The target is a Tyr recombinase domain-containing protein from Pseudomonadota.

Target sequence: MTHYLDEELWQEVNLTIDQLPKQTRREREHYFRARWLFCLLSVCELRISEVVRNQMGKFFCRRDPNGEERWWLEVVGSDDTARIVPATNALMVELAGYRRVLGLEPFPVPNEATPLLLPICGKHRSMTRGAMYLLVKDIFQKTADRVRLREPQHEAKAARILQASAHWLRPTA

Starting binder: MSEEDAEALDALPEREFDAILDLPSAADQIRYYSEQFERHEDSRHVQAALVILLKHRAQGAPPEDVPALREYYERLRAVLEAR

Backbone model:
Amino acid sequence: MTHYLDEELWQEVNLTIDQLPKQTRREREHYFRARWLFCLLSVCELRISEVVRNQMGKFFCRRDPNGEERWWLEVVGSDDTARIVPATNALMVELAGYRRVLGLEPFPVPNEATPLLLPICGKHRSMTRGAMYLLVKDIFQKTADRVRLREPQHEAKAARILQASAHWLRPTA
Amino acid sequence: MSEEDAEALDALPEREFDAILDLPSAADQIRYYSEQFERHEDSRHVQAALVILLKHRAQGAPPEDVPALREYYERLRAVLEAR
């Protein structure tokens, strides 16, 4: 059994995020935050608690033996051990987009204390575990609702979206 | 999405939050929720967080698990409301 949404369901989730309102500053901040969070969870396979524990300054750039610069994220887990995970170019594009709406430079500096995710209009404190969990569930619920409205006979597909969200919140189990 | 639910969920300590999210079967979830609900009998806020998390877990559970998780959710909610 796969630990991730299959490609069809992932496309439905991305459509939901793309359709979030963007008229106000608060809406644009939420839109970029949702894009960032889903990319972060899928690429780096973090637990929600690990997102809360870590900061944007944990991103760093290293030159590999070929001279190419690559981005990485140091993740400190609940047991205070660290692991290094690769950060794709797509992830760094999403980070830069989120940072821009926050009024920050595109790339973090080493040891910058900025939380990985912030509350809307927040500056210094992280989103909480509860807030992040419910953000993810809200996106999955909106996705299921959109599928039901578009194709009312597809209740099984909507149920699969909701079922996959539980697996997605635990990327390795 | 309820801002009240988000605040309530934060009453659940990080270790318990992570452990509950890692449990794949309904039986394991029910066992763990029962243990934590009793362990935190002197903290209504933690018990409320467990009930809220169970509600949302039941919504995303495999269809075969939803009836058991929903029945268990209703039982814990009734116990919490009686206190």

All structures and outcomes here come from computation, not experiment.

The first design makes the mutation Glu41→Arg at a binder loop position with no steady target contact. Is binding predicted to get worse or better?

Result: Better, most likely, and this becomes the working design. Arg41 makes no steady contact either. Elsewhere, binder Leu9 and Phe17 gain packing on target Tyr133 and Ile48, while other contacts fade, so any benefit of the charge reversal seems indirect.

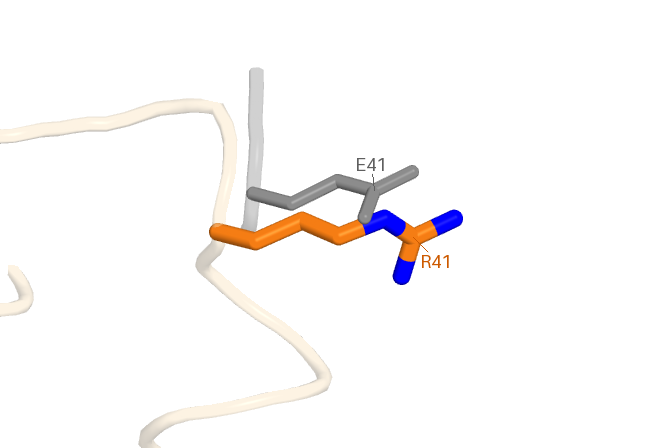
Glu41→Arg, with the old side chain gray and the new one orange; target residues, blue in close-ups, are too distant to appear. Here and below, any dashes link polar atoms that lie close in one sampled model; the text follows the consensus of the predictions, so the two can differ.

Binder Pro24, also in a loop, has no lasting hold on the target. Does Pro24→Thr push predicted affinity up or down?

Result: Up, and Thr24 joins Arg41 in the working design. Threonine packs on target Arg170, though some hydrogen bonds elsewhere are lost. Removing proline's ring may let the loop settle against the target.

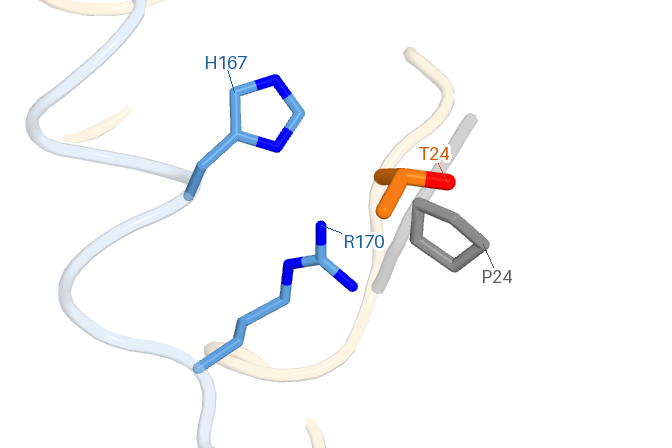
Pro24→Thr beside target His167 and Arg170.

Asp22, in the binder's second helix, forms a salt bridge with target Arg47. Would Asp22→Leu be expected to tighten or loosen the grip?

Result: Loosen it, by a lot. Leucine packs on target Pro171, but the salt bridge is gone, and hydrophobic contact apparently cannot replace it.

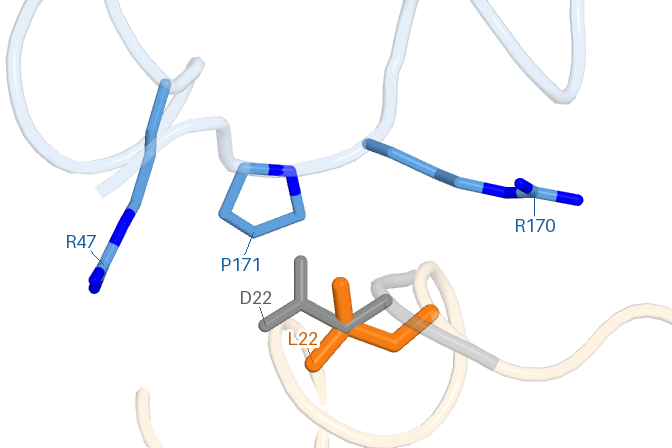
Asp22→Leu with target Arg47, Arg170 and Pro171.

Leu53, in the binder's fourth helix, packs on target Tyr133. True or false: Leu53→Val would boost predicted affinity?

Result: False; it goes down. Valine only grazes Tyr133, probably because it is too short to cover the ring.

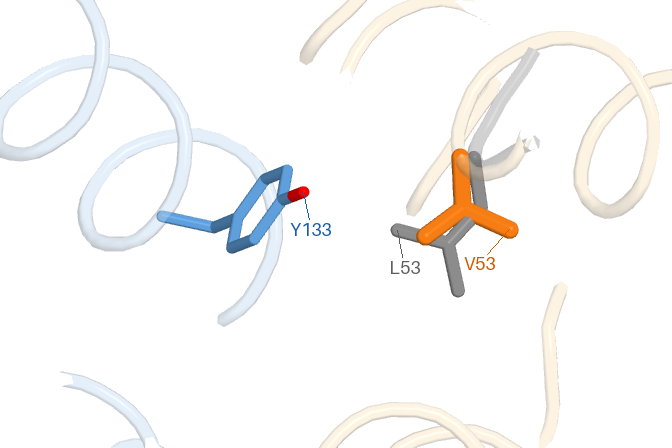
Leu53→Val next to target Tyr133.

Ala6, in the binder's first helix, rests against target Ala131. Does Ala6→Tyr represent an improvement in modelled binding?

Result: No, a large regression. The complex can no longer be placed with confidence. A spot that fits a methyl group may have no room for an aromatic ring.

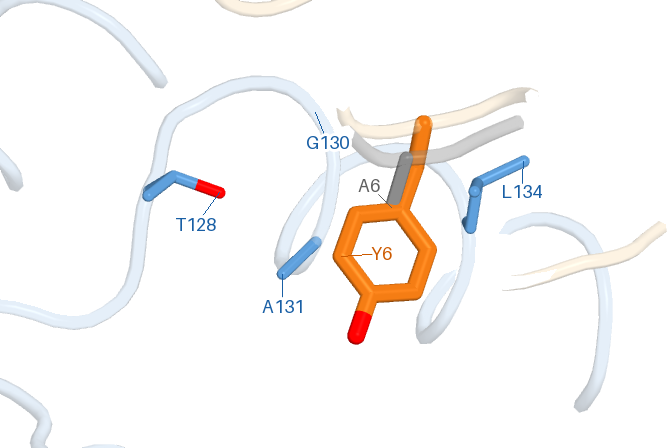
Ala6→Tyr among target Thr128, Gly130, Ala131 and Leu134.

Gln59, in the binder's fourth helix, just brushes target Leu162. Is predicted binding worse or better with Gln59→Asn?

Result: Much worse. Asn59 has no steady contact, and binder Glu14 loses its salt bridge to target Arg53 and its packing on Arg129. Asparagine suits helices less well than glutamine, but the local contacts do not explain so large a drop.

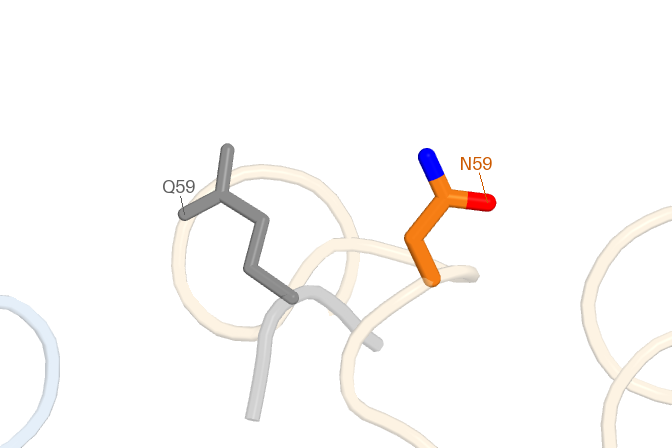
Gln59→Asn, with the old binder laid onto the new pose and no target residue near enough to draw.

Leu12, in a binder loop, hydrogen-bonds through its backbone to target Arg129. Which way does Leu12→Phe move computed affinity?

Result: Sharply down. The backbone bond survives, but binder Phe17 loses its packing on target Ile48. The bulkier ring may disturb how the binder holds its second helix.

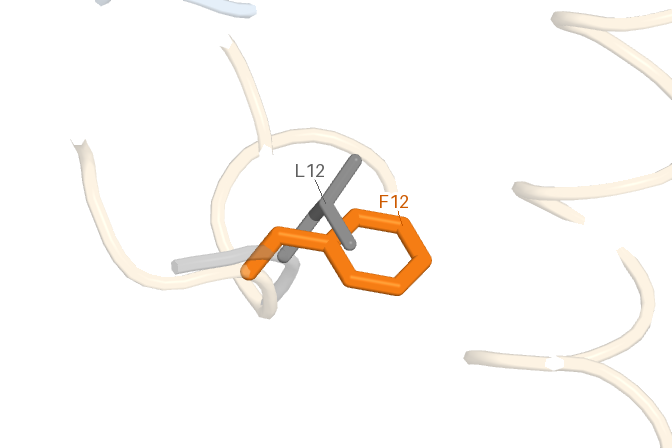
Leu12→Phe, with no target residue within drawing range.

Asp10, in the binder's first helix, packs on target Thr128 and hydrogen-bonds to it and to the Gly130 backbone. Would Asp10→Ile tighten or loosen the modelled grip?

Result: Loosen it greatly, leaving no reliable bound arrangement. Aspartate is well suited to capping the start of a target helix here, and isoleucine's side chain cannot accept those hydrogen bonds.

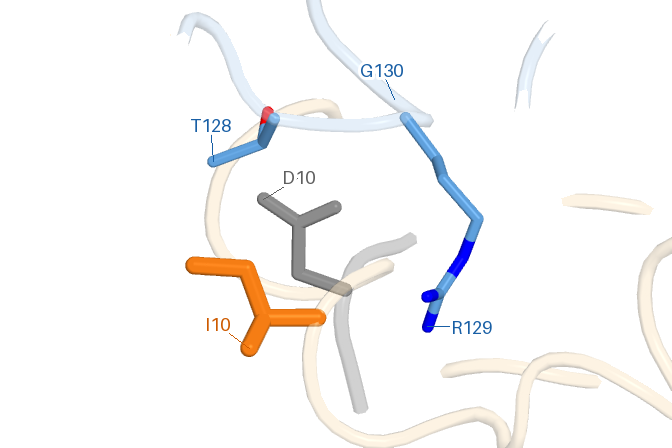
Asp10→Ile facing target Thr128, Arg129 and Gly130.

Ala61, in a binder loop, makes only glancing contact with target Gln163. True or false: Ala61→Gln would raise expected affinity?

Result: False; it falls steeply, and the binder's placement becomes uncertain. So faint an original contact offers little explanation.

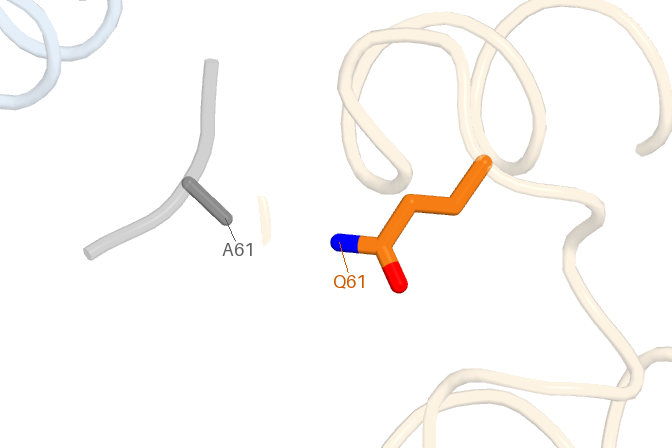
Ala61→Gln laid onto the earlier design's pose, with no target residue close enough to show.

Pro63, at the start of the binder's fifth helix, also skims target Gln163. Is Pro63→Leu a predicted improvement?

Result: No, a major setback, with no dependable model of the complex. Proline often fits well at the start of a helix, so its value may lie in shaping the binder.

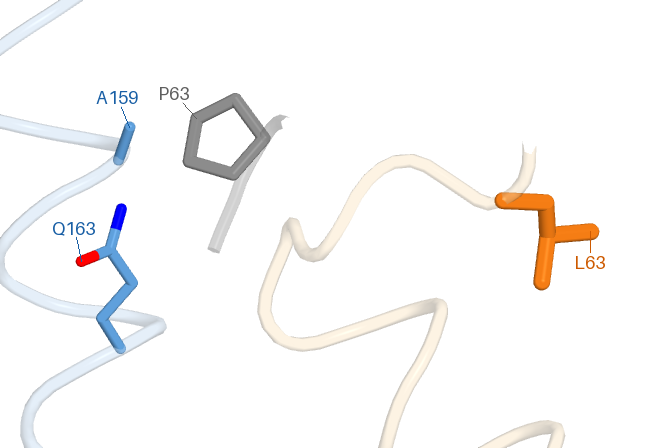
Pro63→Leu laid onto the earlier design's pose, near target Ala159 and Gln163.

Phe17, in the binder's second helix, packs on target Ile48, Arg129 and Tyr133. Should we expect worse or better binding from Phe17→Tyr?

Result: Far worse, most likely. Tyrosine keeps only the Arg129 contact, and binder Glu14 and Thr24 lose packing too. The added hydroxyl probably fits poorly in this largely nonpolar pocket and displaces the ring.

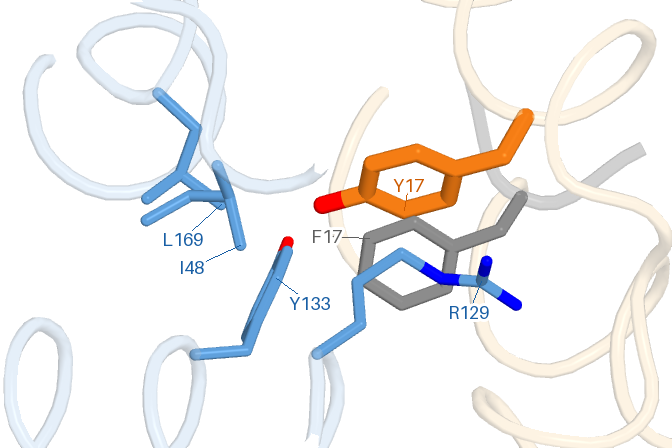
Phe17→Tyr amid target Ile48, Arg129, Tyr133 and Leu169.

Asp18, next along that binder helix, hydrogen-bonds to target Ser49. Does Asp18→Met send predicted affinity up or down?

Result: Well down, and no convincing binding position emerges. Methionine likely cannot stand in for the hydrogen bond, and it removes a negative charge near target Arg47.

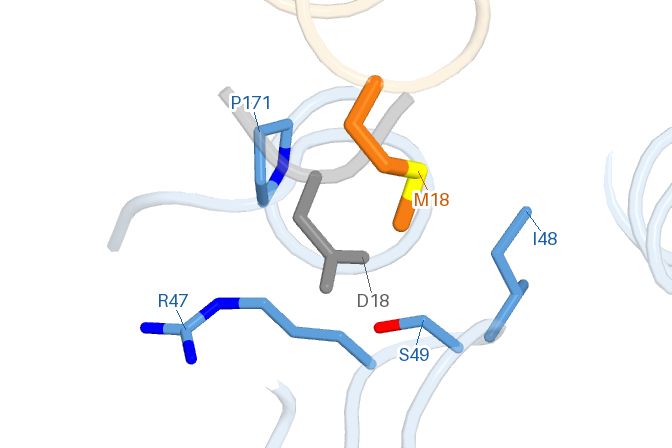
Asp18→Met with target Arg47, Ile48, Ser49 and Pro171.

Arg57, in the binder's fourth helix, lightly touches target Tyr133. Would Arg57→Tyr make the computed grip tighter or looser?

Result: Much looser, with the docking left in doubt. A rigid ring might crowd the packing around Tyr133, though the contacts do not settle the cause.

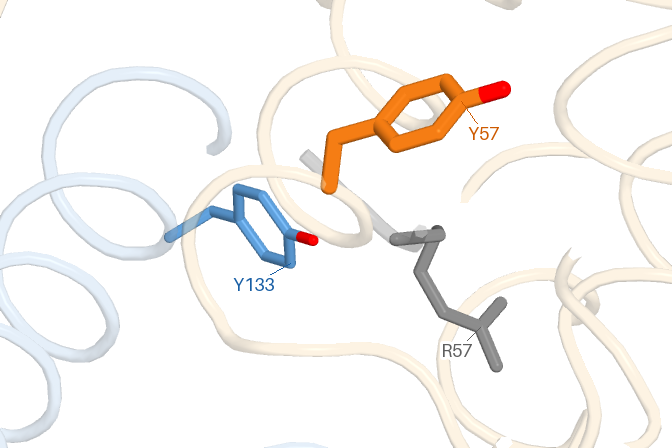
Arg57→Tyr laid onto the earlier design's pose, beside target Tyr133.

Glu14, in the binder's second helix, packs on target Ser49 and Arg129 and forms a salt bridge with Arg53. True or false: Glu14→Pro would strengthen predicted binding?

Result: False; it weakens considerably. Proline hardly reaches Ser49 or Arg129, and the salt bridge disappears. It probably lacks both the length and the charge this position needs.

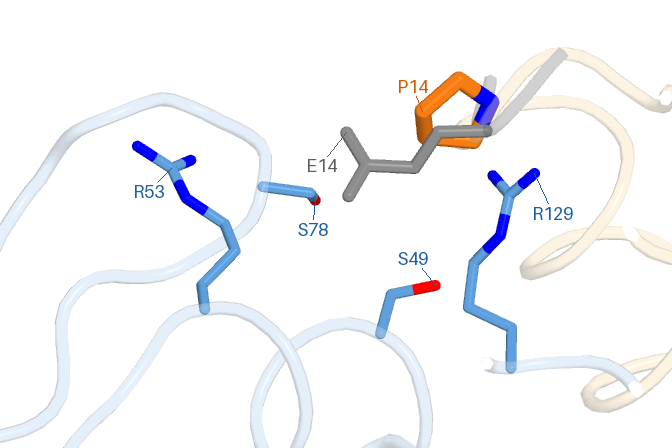
Glu14→Pro with target Ser49, Arg53, Ser78 and Arg129.

Binder Leu53 still lies against target Tyr133. Does Leu53→Met improve modelled binding?

Result: Yes, and Met53 joins Arg41 and Thr24 in the working design. Methionine keeps the Tyr133 packing, and binder Asp18 regains packing on target Arg47. Taken with the valine outcome, this suggests that a long, flexible side chain fits the ring best.

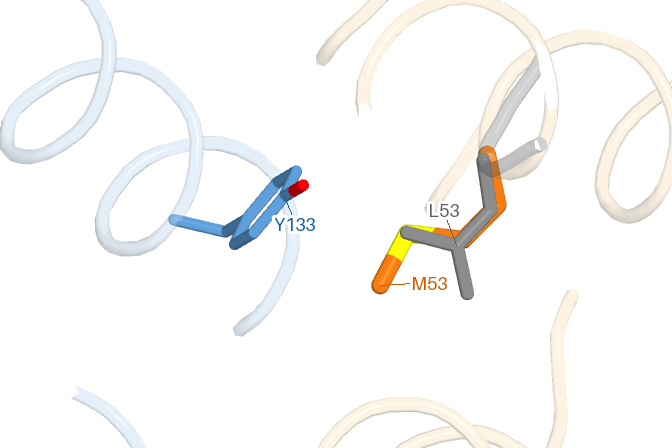
Leu53→Met next to target Tyr133.

Pro62, in the loop before the binder's fifth helix, packs on target Gln163. Does Pro62→Val leave predicted binding worse or better?

Result: Worse, by a wide margin. Valine makes no steady contact. Binder Asp22 and Leu23 find new contacts around target Ser165 and His167, but Asp18 and Asp22 let go of Arg47, and binder His56 loses its packing on Tyr133. Proline's rigidity may help keep the binder aligned.

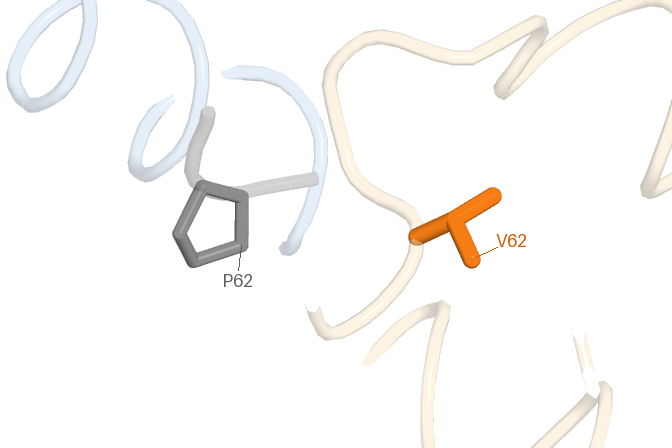
Pro62→Val, with the old binder laid onto the new pose and no target residue near enough to draw.

Binder Glu14 still bridges to target Arg53 and packs on Ser49 and Arg129. Does Glu14→Asp push expected affinity up or down?

Result: Down. Aspartate forms a salt bridge with Arg129 instead, giving up the Arg53 bridge and the packing, and new contacts elsewhere do not compensate. Keeping the charge seems insufficient without glutamate's reach.

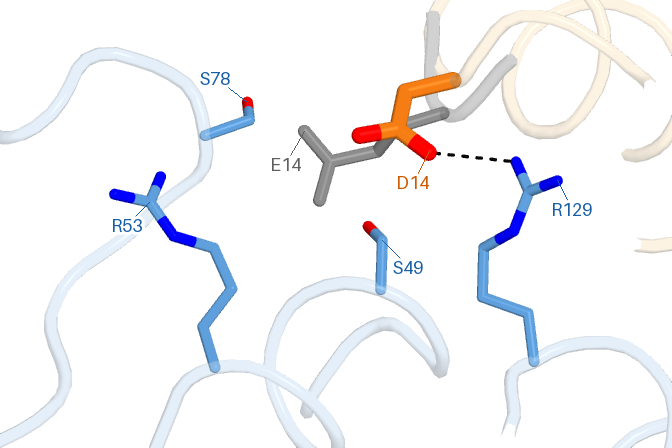
Glu14→Asp with target Ser49, Arg53, Ser78 and Arg129.

The best design overall is Glu41→Arg/Pro24→Thr/Leu53→Met. It is predicted to bind far better than the starting binder, with a confidently modelled interface.

Final binder: MSEEDAEALDALPEREFDAILDLTSAADQIRYYSEQFERHRDSRHVQAALVIMLKHRAQGAPPEDVPALREYYERLRAVLEAR

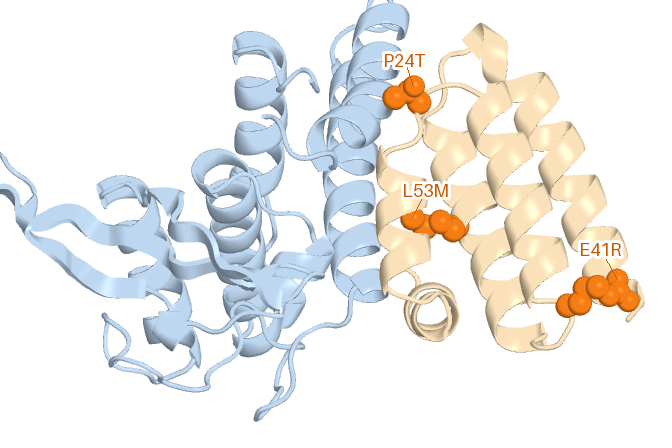
The final complex, with the target pale blue, the binder pale orange and the side chains that differ from the start as orange spheres.

The predictions favor a binder that surrounds target Tyr133 with nonpolar packing: phenylalanine at binder position 17 and methionine at 53, supported by Leu21 and His56. Binder Met1 and Leu9, never varied, cover target Leu134, while position 6 seems to need a small side chain against Ala131.

Around that core, they favor acidic binder residues of the right length: Asp10 at target Thr128, Glu14 reaching Arg53, Asp18 at Ser49 and Asp22 paired with Arg47. Binder Thr24 adds packing on target Arg170, and Arg41 is preferred despite making no steady contact.

They disfavor trading those acids for nonpolar residues, shortening binder position 14 or 53, adding a hydroxyl at 17, or placing aromatic rings at 6, 12 or 57. Binder Gln59, Ala61, Pro62 and Pro63 are also best left in place: they touch the target only modestly, yet every replacement tried there is predicted to bind far worse.